The target is a GGDEF domain-containing protein from Streptomyces: MGDSHTHGLAVLFFALRDFKAINTRFGHDAGDGVLVEVARRLGEAVRDGDTVARYGGDEFVVLADGLDAAGAHTAAVWMQDRIHLPIPLGDQTVRMHAGVGIAWAQCGTAPADILRAARGFSS

The starting nanobody, numbered sequentially along its chain, was: QVQLVETGGGLVQPGGSLRLSCTASGFTFEDYGMTWYRQAPGKQRELVAVINSIGDIINYTDSVRGRFTISRDNTKNMVYLQMNSLKPEDTAVYYCNVLRRDSWGQGTQVTVSS

Co-folded model of the target and the binder:
Amino acid sequence: MGDSHTHGLAVLFFALRDFKAINTRFGHDAGDGVLVEVARRLGEAVRDGDTVARYGGDEFVVLADGLDAAGAHTAAVWMQDRIHLPIPLGDQTVRMHAGVGIAWAQCGTAPADILRAARGFSS
Amino acid sequence: QVQLVETGGGLVQPGGSLRLSCTASGFTFEDYGMTWYRQAPGKQRELVAVINSIGDIINYTDSVRGRFTISRDNTKNMVYLQMNSLKPEDTAVYYCNVLRRDSWGQGTQVTVSS
Repeated sequence: MGDSHTHGLAVLFFALRDFKAINTRFGHDAGDGVLVEVARRLGEAVRDGDTVARYGGDEFVVLADGLDAAGAHTAAVWMQDRIHLPIPLGDQTVRMHAGVGIAWAQCGTAPADILRAARGFSS
Repeated sequence: QVQLVETGGGLVQPGGSLRLSCTASGFTFEDYGMTWYRQAPGKQRELVAVINSIGDIINYTDSVRGRFTISRDNTKNMVYLQMNSLKPEDTAVYYCNVLRRDSWGQGTQVTVSS
């Protein structure tokens, strides 16, 4: 928040806390189900033209164009809240907490450097 | 349907403090982040602060950082804005809202003037 200029491409990096515990307690099929549901929720939360991708085992990235600083922070909070809603897991539910990092693509910034910066702030 | 009622505004001198309250109803409050916006005369409504659903992620616009504090009480369906070290440029109507919703209450007027 607070910057008066549009920043271009925002990179939102999400990392699920304690995902290994889901696999350990409920098995890998359950863990896969959690990852599928998180991806589905992120896909619903983005707009046309935004990109959602799984970056690693329990990590996701969202690329969103045209957001300013306030827009990126509100998007991050919104997506975090969607992930935090109860996820059905057989006859019970779990709640996942995602850390989020935000970085910005400016003219001339390499995509790999942007992802590295966003990943470094997620927790 | 979503209803939002802002209270706590008033006239204060520069350097003073106010605490705004927002009572929310018509939705599952604990599932949504909440925002404060403000609108000064002749200006567009601007984001002041945002708080996620469980209250552990908070952000502010730069002009209020360090002076304003957003908080929430999910047991009472309330969100708050503590405003300290108020300046004349903080004069505006303040509105709370559900994050990414476009349902606005009446707002509460904050006037900072000598």

Every structure and binding outcome here was computed, and none was measured.

## Round 1: positions 51 and 52

I51→L + N52→K ranked far lower than the starting design, the first template. In CDR2, I51 had grazed the target's V77, while N52 lay lightly against V77, Q80 and D81. The variant had no reliable pose. A long lysine may not have fitted so close to that helix, though the leucine could also have contributed.

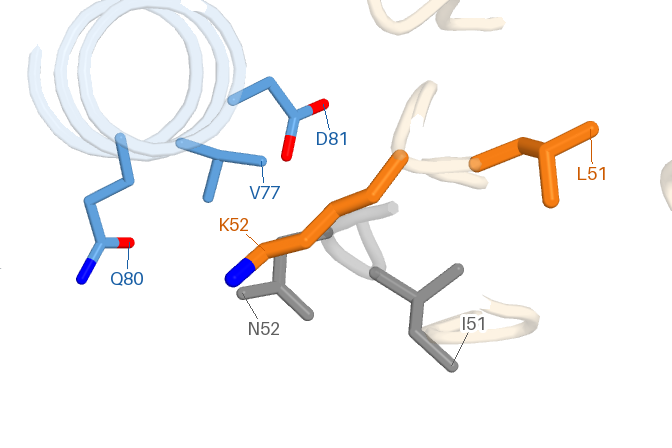
I51→L + N52→K near target V77, Q80 and D81, with old side chains in gray, new ones in orange and target residues in blue. Here and below, any dashes link polar atoms that lie close in one sampled model; the text goes by what most predictions agree on, which may be fewer bonds.

## Round 2: positions 54 and 100

With I54→F + R100→L, predicted affinity decreased sharply. I54 in CDR2 had brushed the target's H84 and H97, and R100 in CDR3 had rested on its W78. Leucine can pack against tryptophan but lacks arginine's reach and charge, while phenylalanine adds rigid bulk. Either might explain why the variant could not be placed confidently.

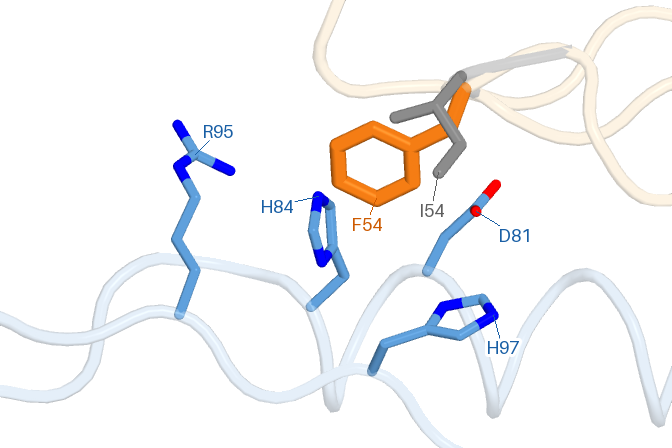
I54→F laid onto the earlier pose, near target D81, H84, R95 and H97.

## Round 3: positions 51 and 53

I51→A + S53→E ranked much worse. S53 had hydrogen-bonded to the target's D81 through both backbone and side chain, whereas I51 scarcely reached V77. No dependable pose emerged. Replacing a small hydrogen-bond donor with a carboxylate beside another carboxylate seemed the likelier cause.

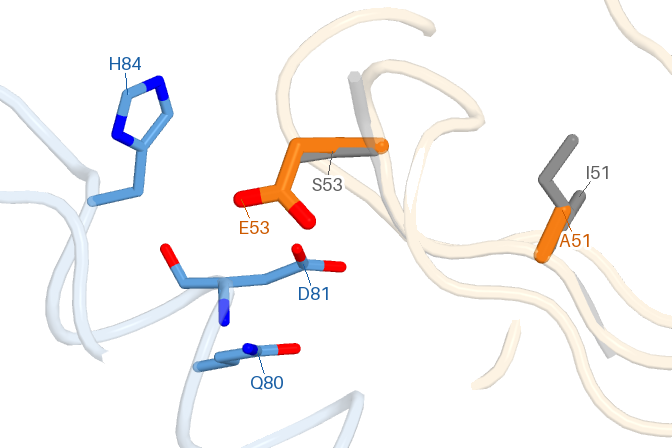
I51→A + S53→E laid onto the earlier pose, near target Q80, D81 and H84.

## Round 4: positions 31, 32 and 57

D31→E + Y32→L + I57→V ranked far higher and became the template. In CDR1, E31 kept the backbone hydrogen bond to the target's R82 and the packing on L85, and L32 lay against W78 as tyrosine had. In CDR2, I57 had packed on the target's Q80, but valine only skimmed Q80 and V77. These contacts did not explain the gain.

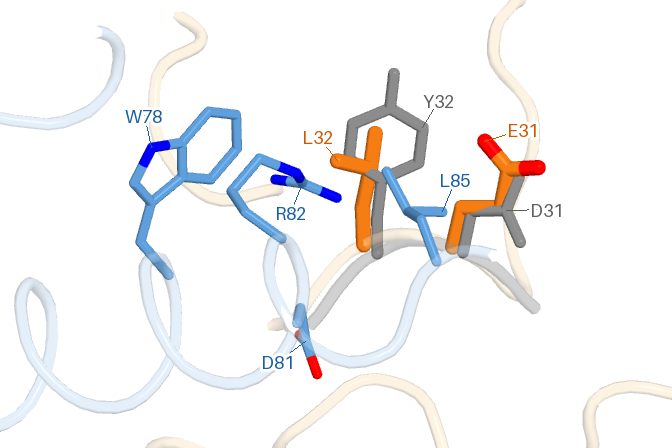
D31→E + Y32→L beside target W78, D81, R82 and L85.

## Round 5: positions 53 and 100

S53→I + R100→V was predicted to destabilize the complex greatly. The pose shifted. I53 kept the backbone bond to the target's D81 and packed against D81 and H84, but had no hydroxyl for the side-chain bond. V100 still met the target's W78, yet lost arginine's hydrogen bond to the A45 backbone. Nonpolar packing apparently could not replace these polar contacts.

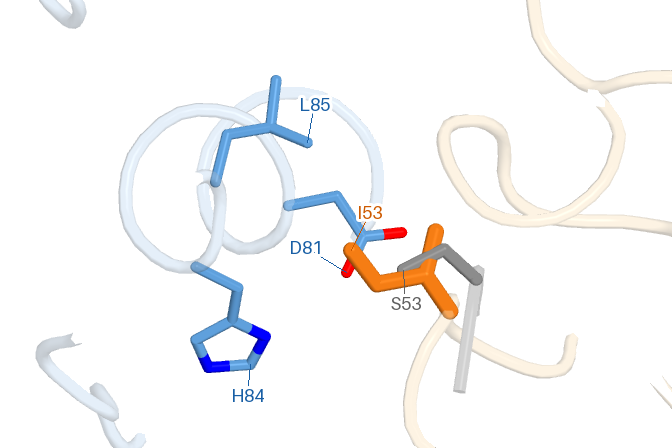
S53→I beside target D81, H84 and L85.

## Round 6: positions 53 and 54

Predicted affinity fell steeply with S53→N + I54→V. The binder moved, and N53 lost serine's hold on the target's D81, merely grazing L85. V54 had no lasting contact where isoleucine had brushed H84 and H97, and framework L47 came off the target's T74. Asparagine can donate hydrogen bonds, so size and geometry may have mattered as much as polarity at 53.

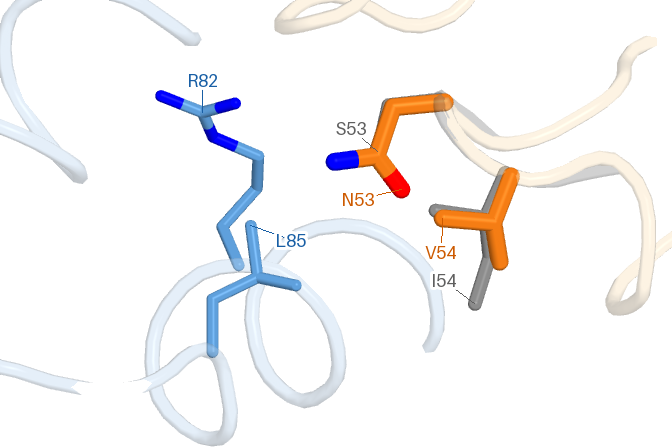
S53→N + I54→V near target R82 and L85, with the old binder laid onto the new pose.

## Round 7: positions 33 and 52

G33→L + N52→I ranked far below the template. G33 in CDR1 had bonded through its backbone to the target's D81, with N52 lightly touching the same helix. The variant found no convincing pose. Glycine lets a backbone approach very closely, and a leucine there probably had no room, although the branched I52 may also have interfered.

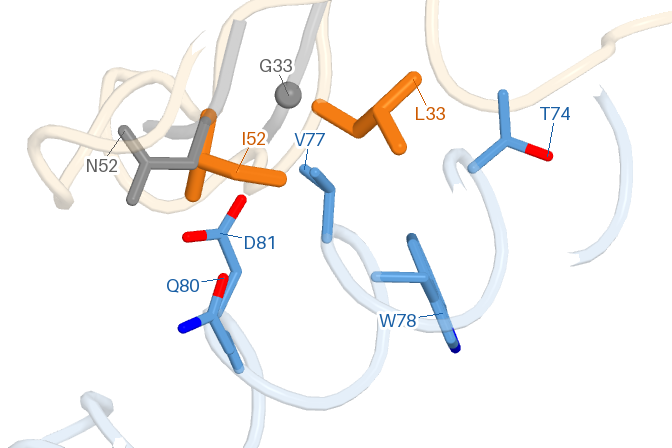
G33→L + N52→I laid onto the earlier pose, near target T74, V77, W78, Q80 and D81.

## Round 8: positions 32 and 100

For L32→Y + R100→D, the ranking was much worse. Both old side chains had leaned on the target's W78, and R100 had also bonded to the A45 backbone. The new pose was too uncertain to read. Since the starting design had accommodated Y32, suspicion fell on D100, which is short, negative and poorly suited to an indole face.

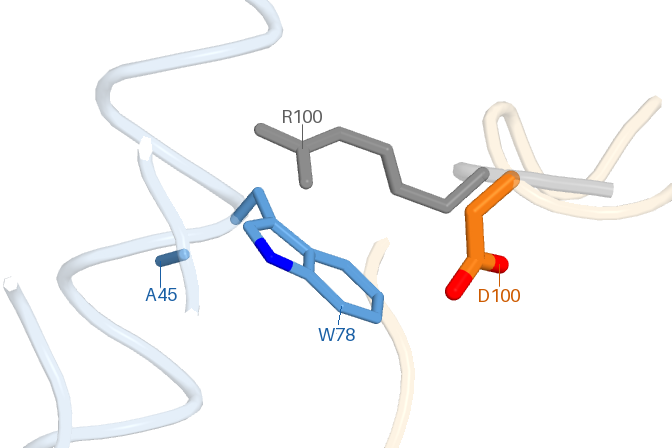
R100→D laid onto the earlier pose, near target A45 and W78.

## Round 9: positions 31 and 57

E31→L + V57→I brought a large decrease in predicted affinity. E31 had contacted the target's R82 and L85, and V57 had lain loosely by V77 and Q80. No trustworthy pose remained. Leucine could in principle keep the backbone bond to R82, but it removed a negative charge near that arginine. The return to I57 may have cost something too.

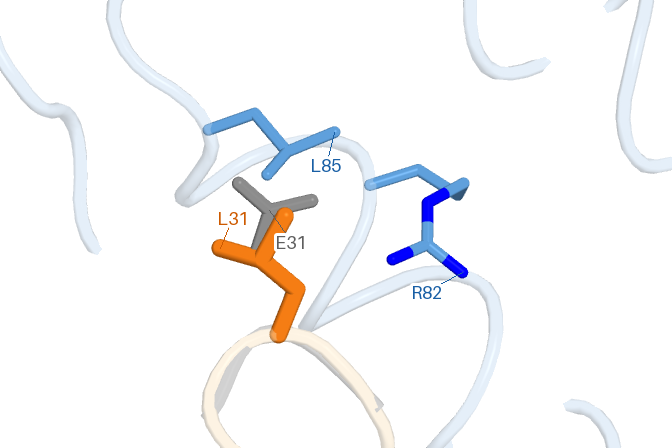
E31→L laid onto the earlier pose, near target R82 and L85.

## Round 10: positions 31 and 32

E31→D + L32→Y ranked higher and was carried forward. The restored residues kept the contacts with the target's R82, L85 and W78. Elsewhere, binder I54 settled against the target's H97, and binder I58 against V77. This template differed from the start only by I57→V, which showed that the valine alone was enough for a large predicted gain, though its sparse contacts did not reveal why.

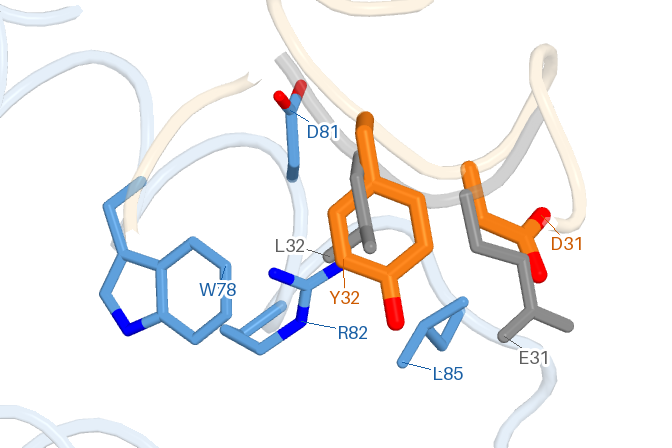
E31→D + L32→Y beside target W78, D81, R82 and L85.

## Round 11: positions 53 and 56

S53→R + D56→V was predicted to be strongly destabilizing. S53 had been nestled against the target's D81, and D56 in CDR2 had just reached H97. The variant lacked a credible pose. Arginine might seem a natural partner for aspartate, but it was probably too long for serine's place. Removing the charge at 56 was another possible cost.

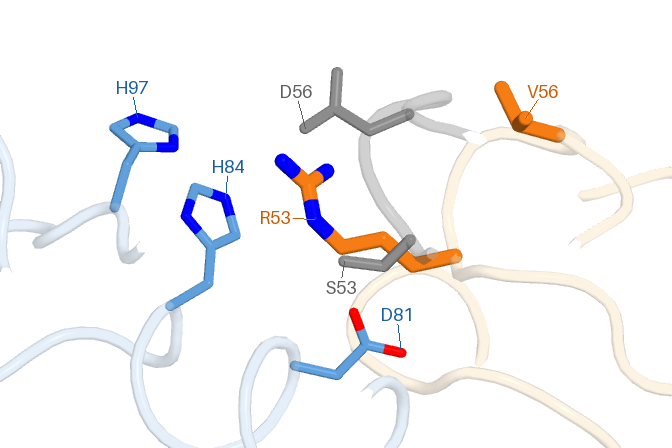
S53→R + D56→V near target D81, H84 and H97.

## Round 12: positions 31 and 33

The D31→A + G33→R variant ranked far lower. The backbones of D31 and G33 had bonded to the target's R82 and D81, respectively, and D31 had packed on L85. The binder could no longer be positioned with confidence. Arginine at 33 probably crowded the helix, while alanine gave up charge and packing surface at 31.

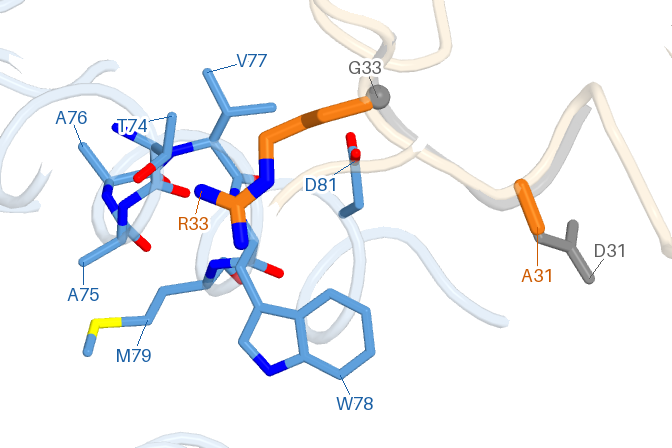
D31→A + G33→R laid onto the earlier pose, along target T74 to M79 and D81.

## Round 13: positions 53 and 56

After S53→K + D56→E, predicted affinity was greatly reduced. No reliable pose replaced the one in which S53 bonded to the target's D81 and D56 skimmed H97. Because glutamate preserved the charge at 56, the result pointed more toward lysine's length at 53, without isolating it.

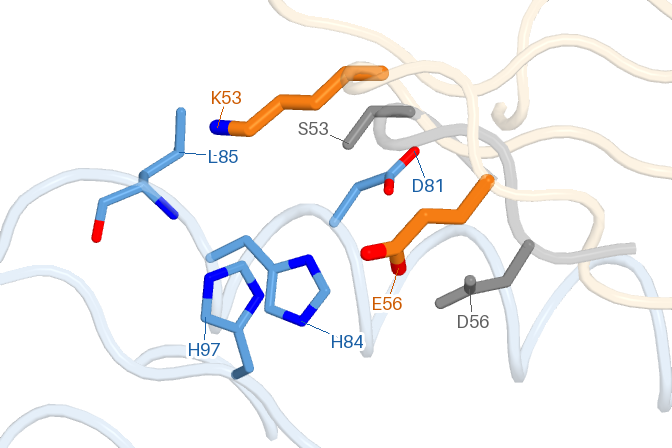
S53→K + D56→E near target D81, H84, L85 and H97.

## Round 14: positions 31 and 52

D31→Q + N52→R ranked far worse. In this template, N52 packed on the target's V77 and hydrogen-bonded to Q80, while D31 met R82 and L85. The variant's placement was uncertain. A compact amide plausibly suited position 52 better than arginine, although the charge at 31 was lost at the same time.

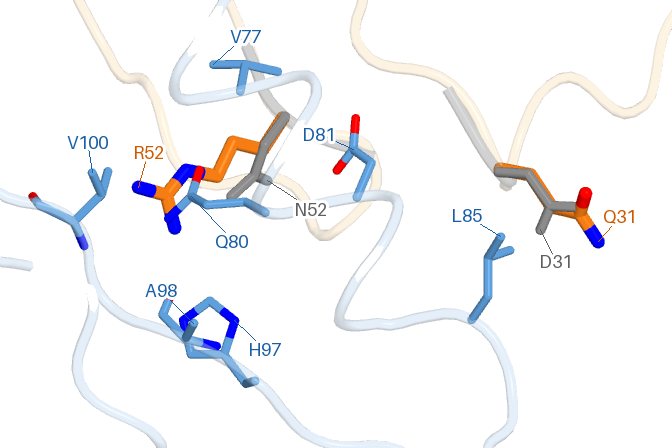
D31→Q + N52→R laid onto the earlier pose, near target V77, Q80, D81, L85 and H97.

## Round 15: positions 53 and 58

A large drop in predicted affinity followed S53→R + I58→N. In a shifted pose, R53 packed on the target's H84 and hydrogen-bonded to H97, leaving D81 behind. N58 gave up isoleucine's packing on the target's V77 and only brushed H73. Binder D31 and Y32 also lost their contacts with R82, L85 and W78, so the new interactions apparently came at the expense of CDR1.

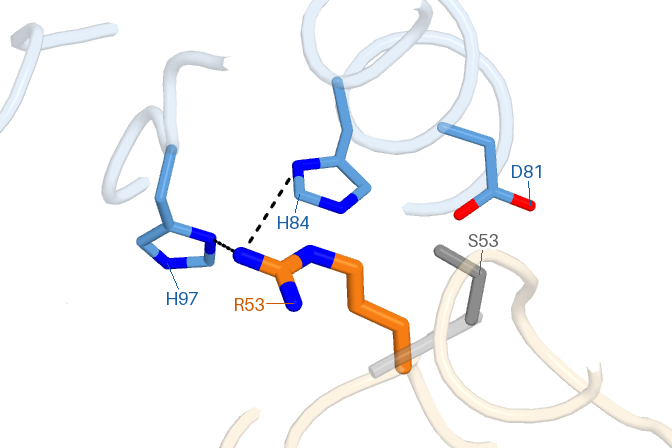
S53→R near target D81, H84 and H97.

## Round 16: positions 54 and 99

I54→H + L99→I left the ranking essentially unchanged, and the template was kept. H54 packed on the target's H84 and H97 as isoleucine had, adding a hydrogen bond to H97. In CDR3, I99 covered the same T74, V77 and W78 patch as leucine. Both positions seemed tolerant of edits that preserved packing, though opposing effects could have cancelled.

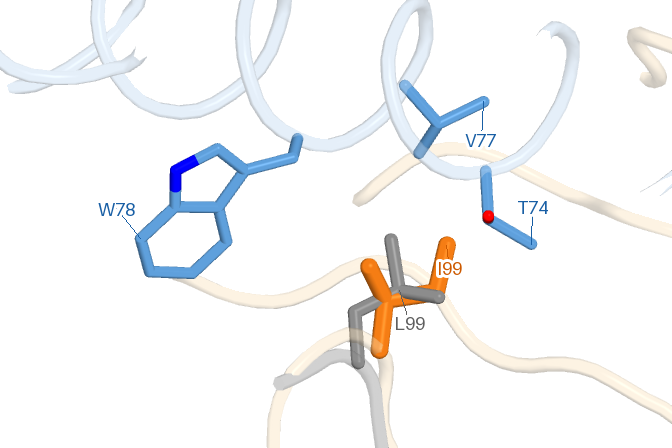
L99→I against target T74, V77 and W78.

## Round 17: positions 57 and 59

V57→Y + N59→R was predicted to stabilize the complex and became the template. V57 had made no persistent contact, but tyrosine packed against the target's V77, Q80 and V100 and hydrogen-bonded to H73. R59, also in CDR2, lay on H73 as asparagine had. Binder Y32 gained packing on the target's R82, while I58 left V77. The tyrosine's ring and hydroxyl offered the likeliest explanation, but neither edit was tried alone.

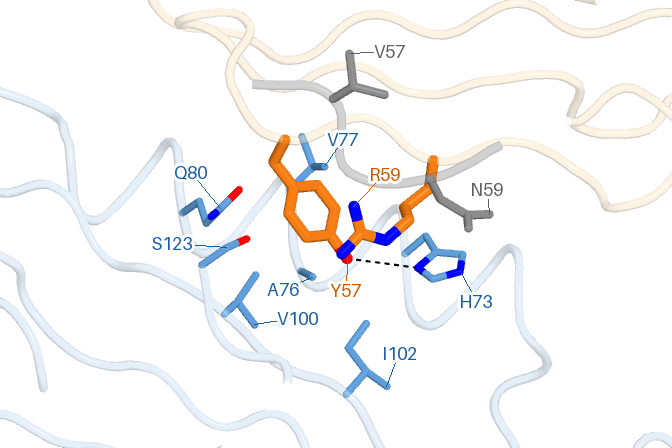
V57→Y + N59→R near target H73, A76, V77, Q80, V100 and I102.

## Round 18: positions 33, 51 and 54

G33→I + I51→S + I54→T ranked much lower. G33 had bonded to the target's D81, I51 had grazed V77, and I54 had packed on H84 and H97. No dependable pose was found. Crowding at 33 was again plausible, but the smaller, polar residues at 51 and 54 could also have undermined CDR2.

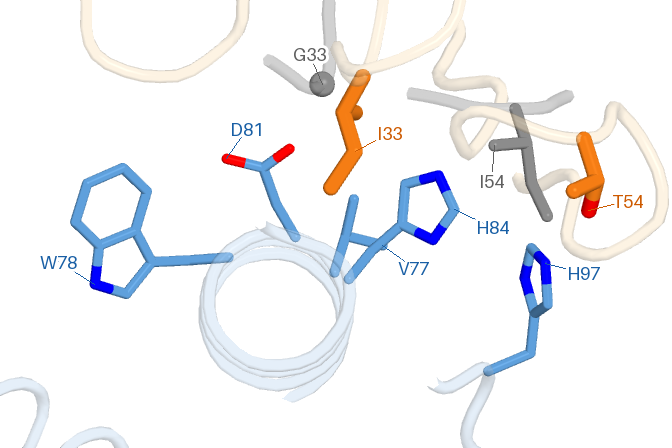
G33→I + I54→T near target V77, W78, D81, H84 and H97.

## What the target wants

The best design came from round 17. It differed from the start by I57→Y + N59→R, ranked far higher and had a confidently predicted interface.

Its sequence was: QVQLVETGGGLVQPGGSLRLSCTASGFTFEDYGMTWYRQAPGKQRELVAVINSIGDYIRYTDSVRGRFTISRDNTKNMVYLQMNSLKPEDTAVYYCNVLRRDSWGQGTQVTVSS

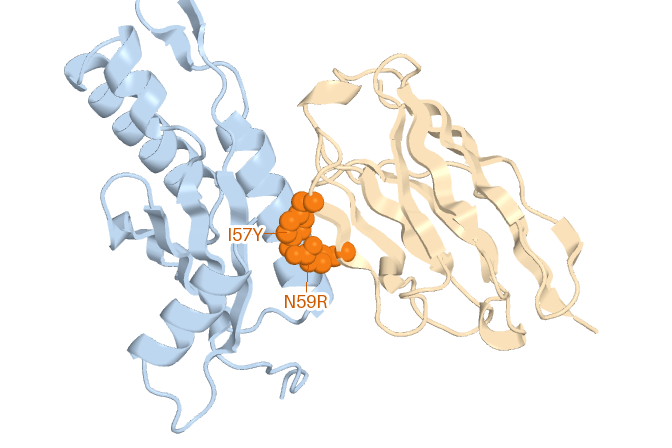
The final complex, with the target in pale blue, the binder in pale orange and side chains that differ from the start as orange spheres.

The predictions favored a close fit along the target helix bearing H73, V77, W78 and D81. Around D81, they favored small binder residues: G33 for its backbone bond, S53 for its backbone and hydroxyl, and N52 reaching the neighboring Q80. Every variant that enlarged one of these ranked far worse, even with a complementary charge, although each carried other edits too.

The target's nonpolar surface suited aliphatic side chains, with binder L47 on A70 and T74, V50 on V77, and leucine or isoleucine at 99 across T74, V77 and W78. W78 also took binder Y32 and R100. Position 57 offered room for improvement, with tyrosine spanning the target's H73, V77, Q80 and V100, alongside binder R59 on H73.

At the edges, the predictions favored an acidic residue at 31 near the target's R82, isoleucine or histidine at 54 against H84 and H97, and D56, which formed a salt bridge with the target's R17 in the final model. They argued against adding bulk around D81 and, less directly, against removing the charge at binder positions 31 or 100.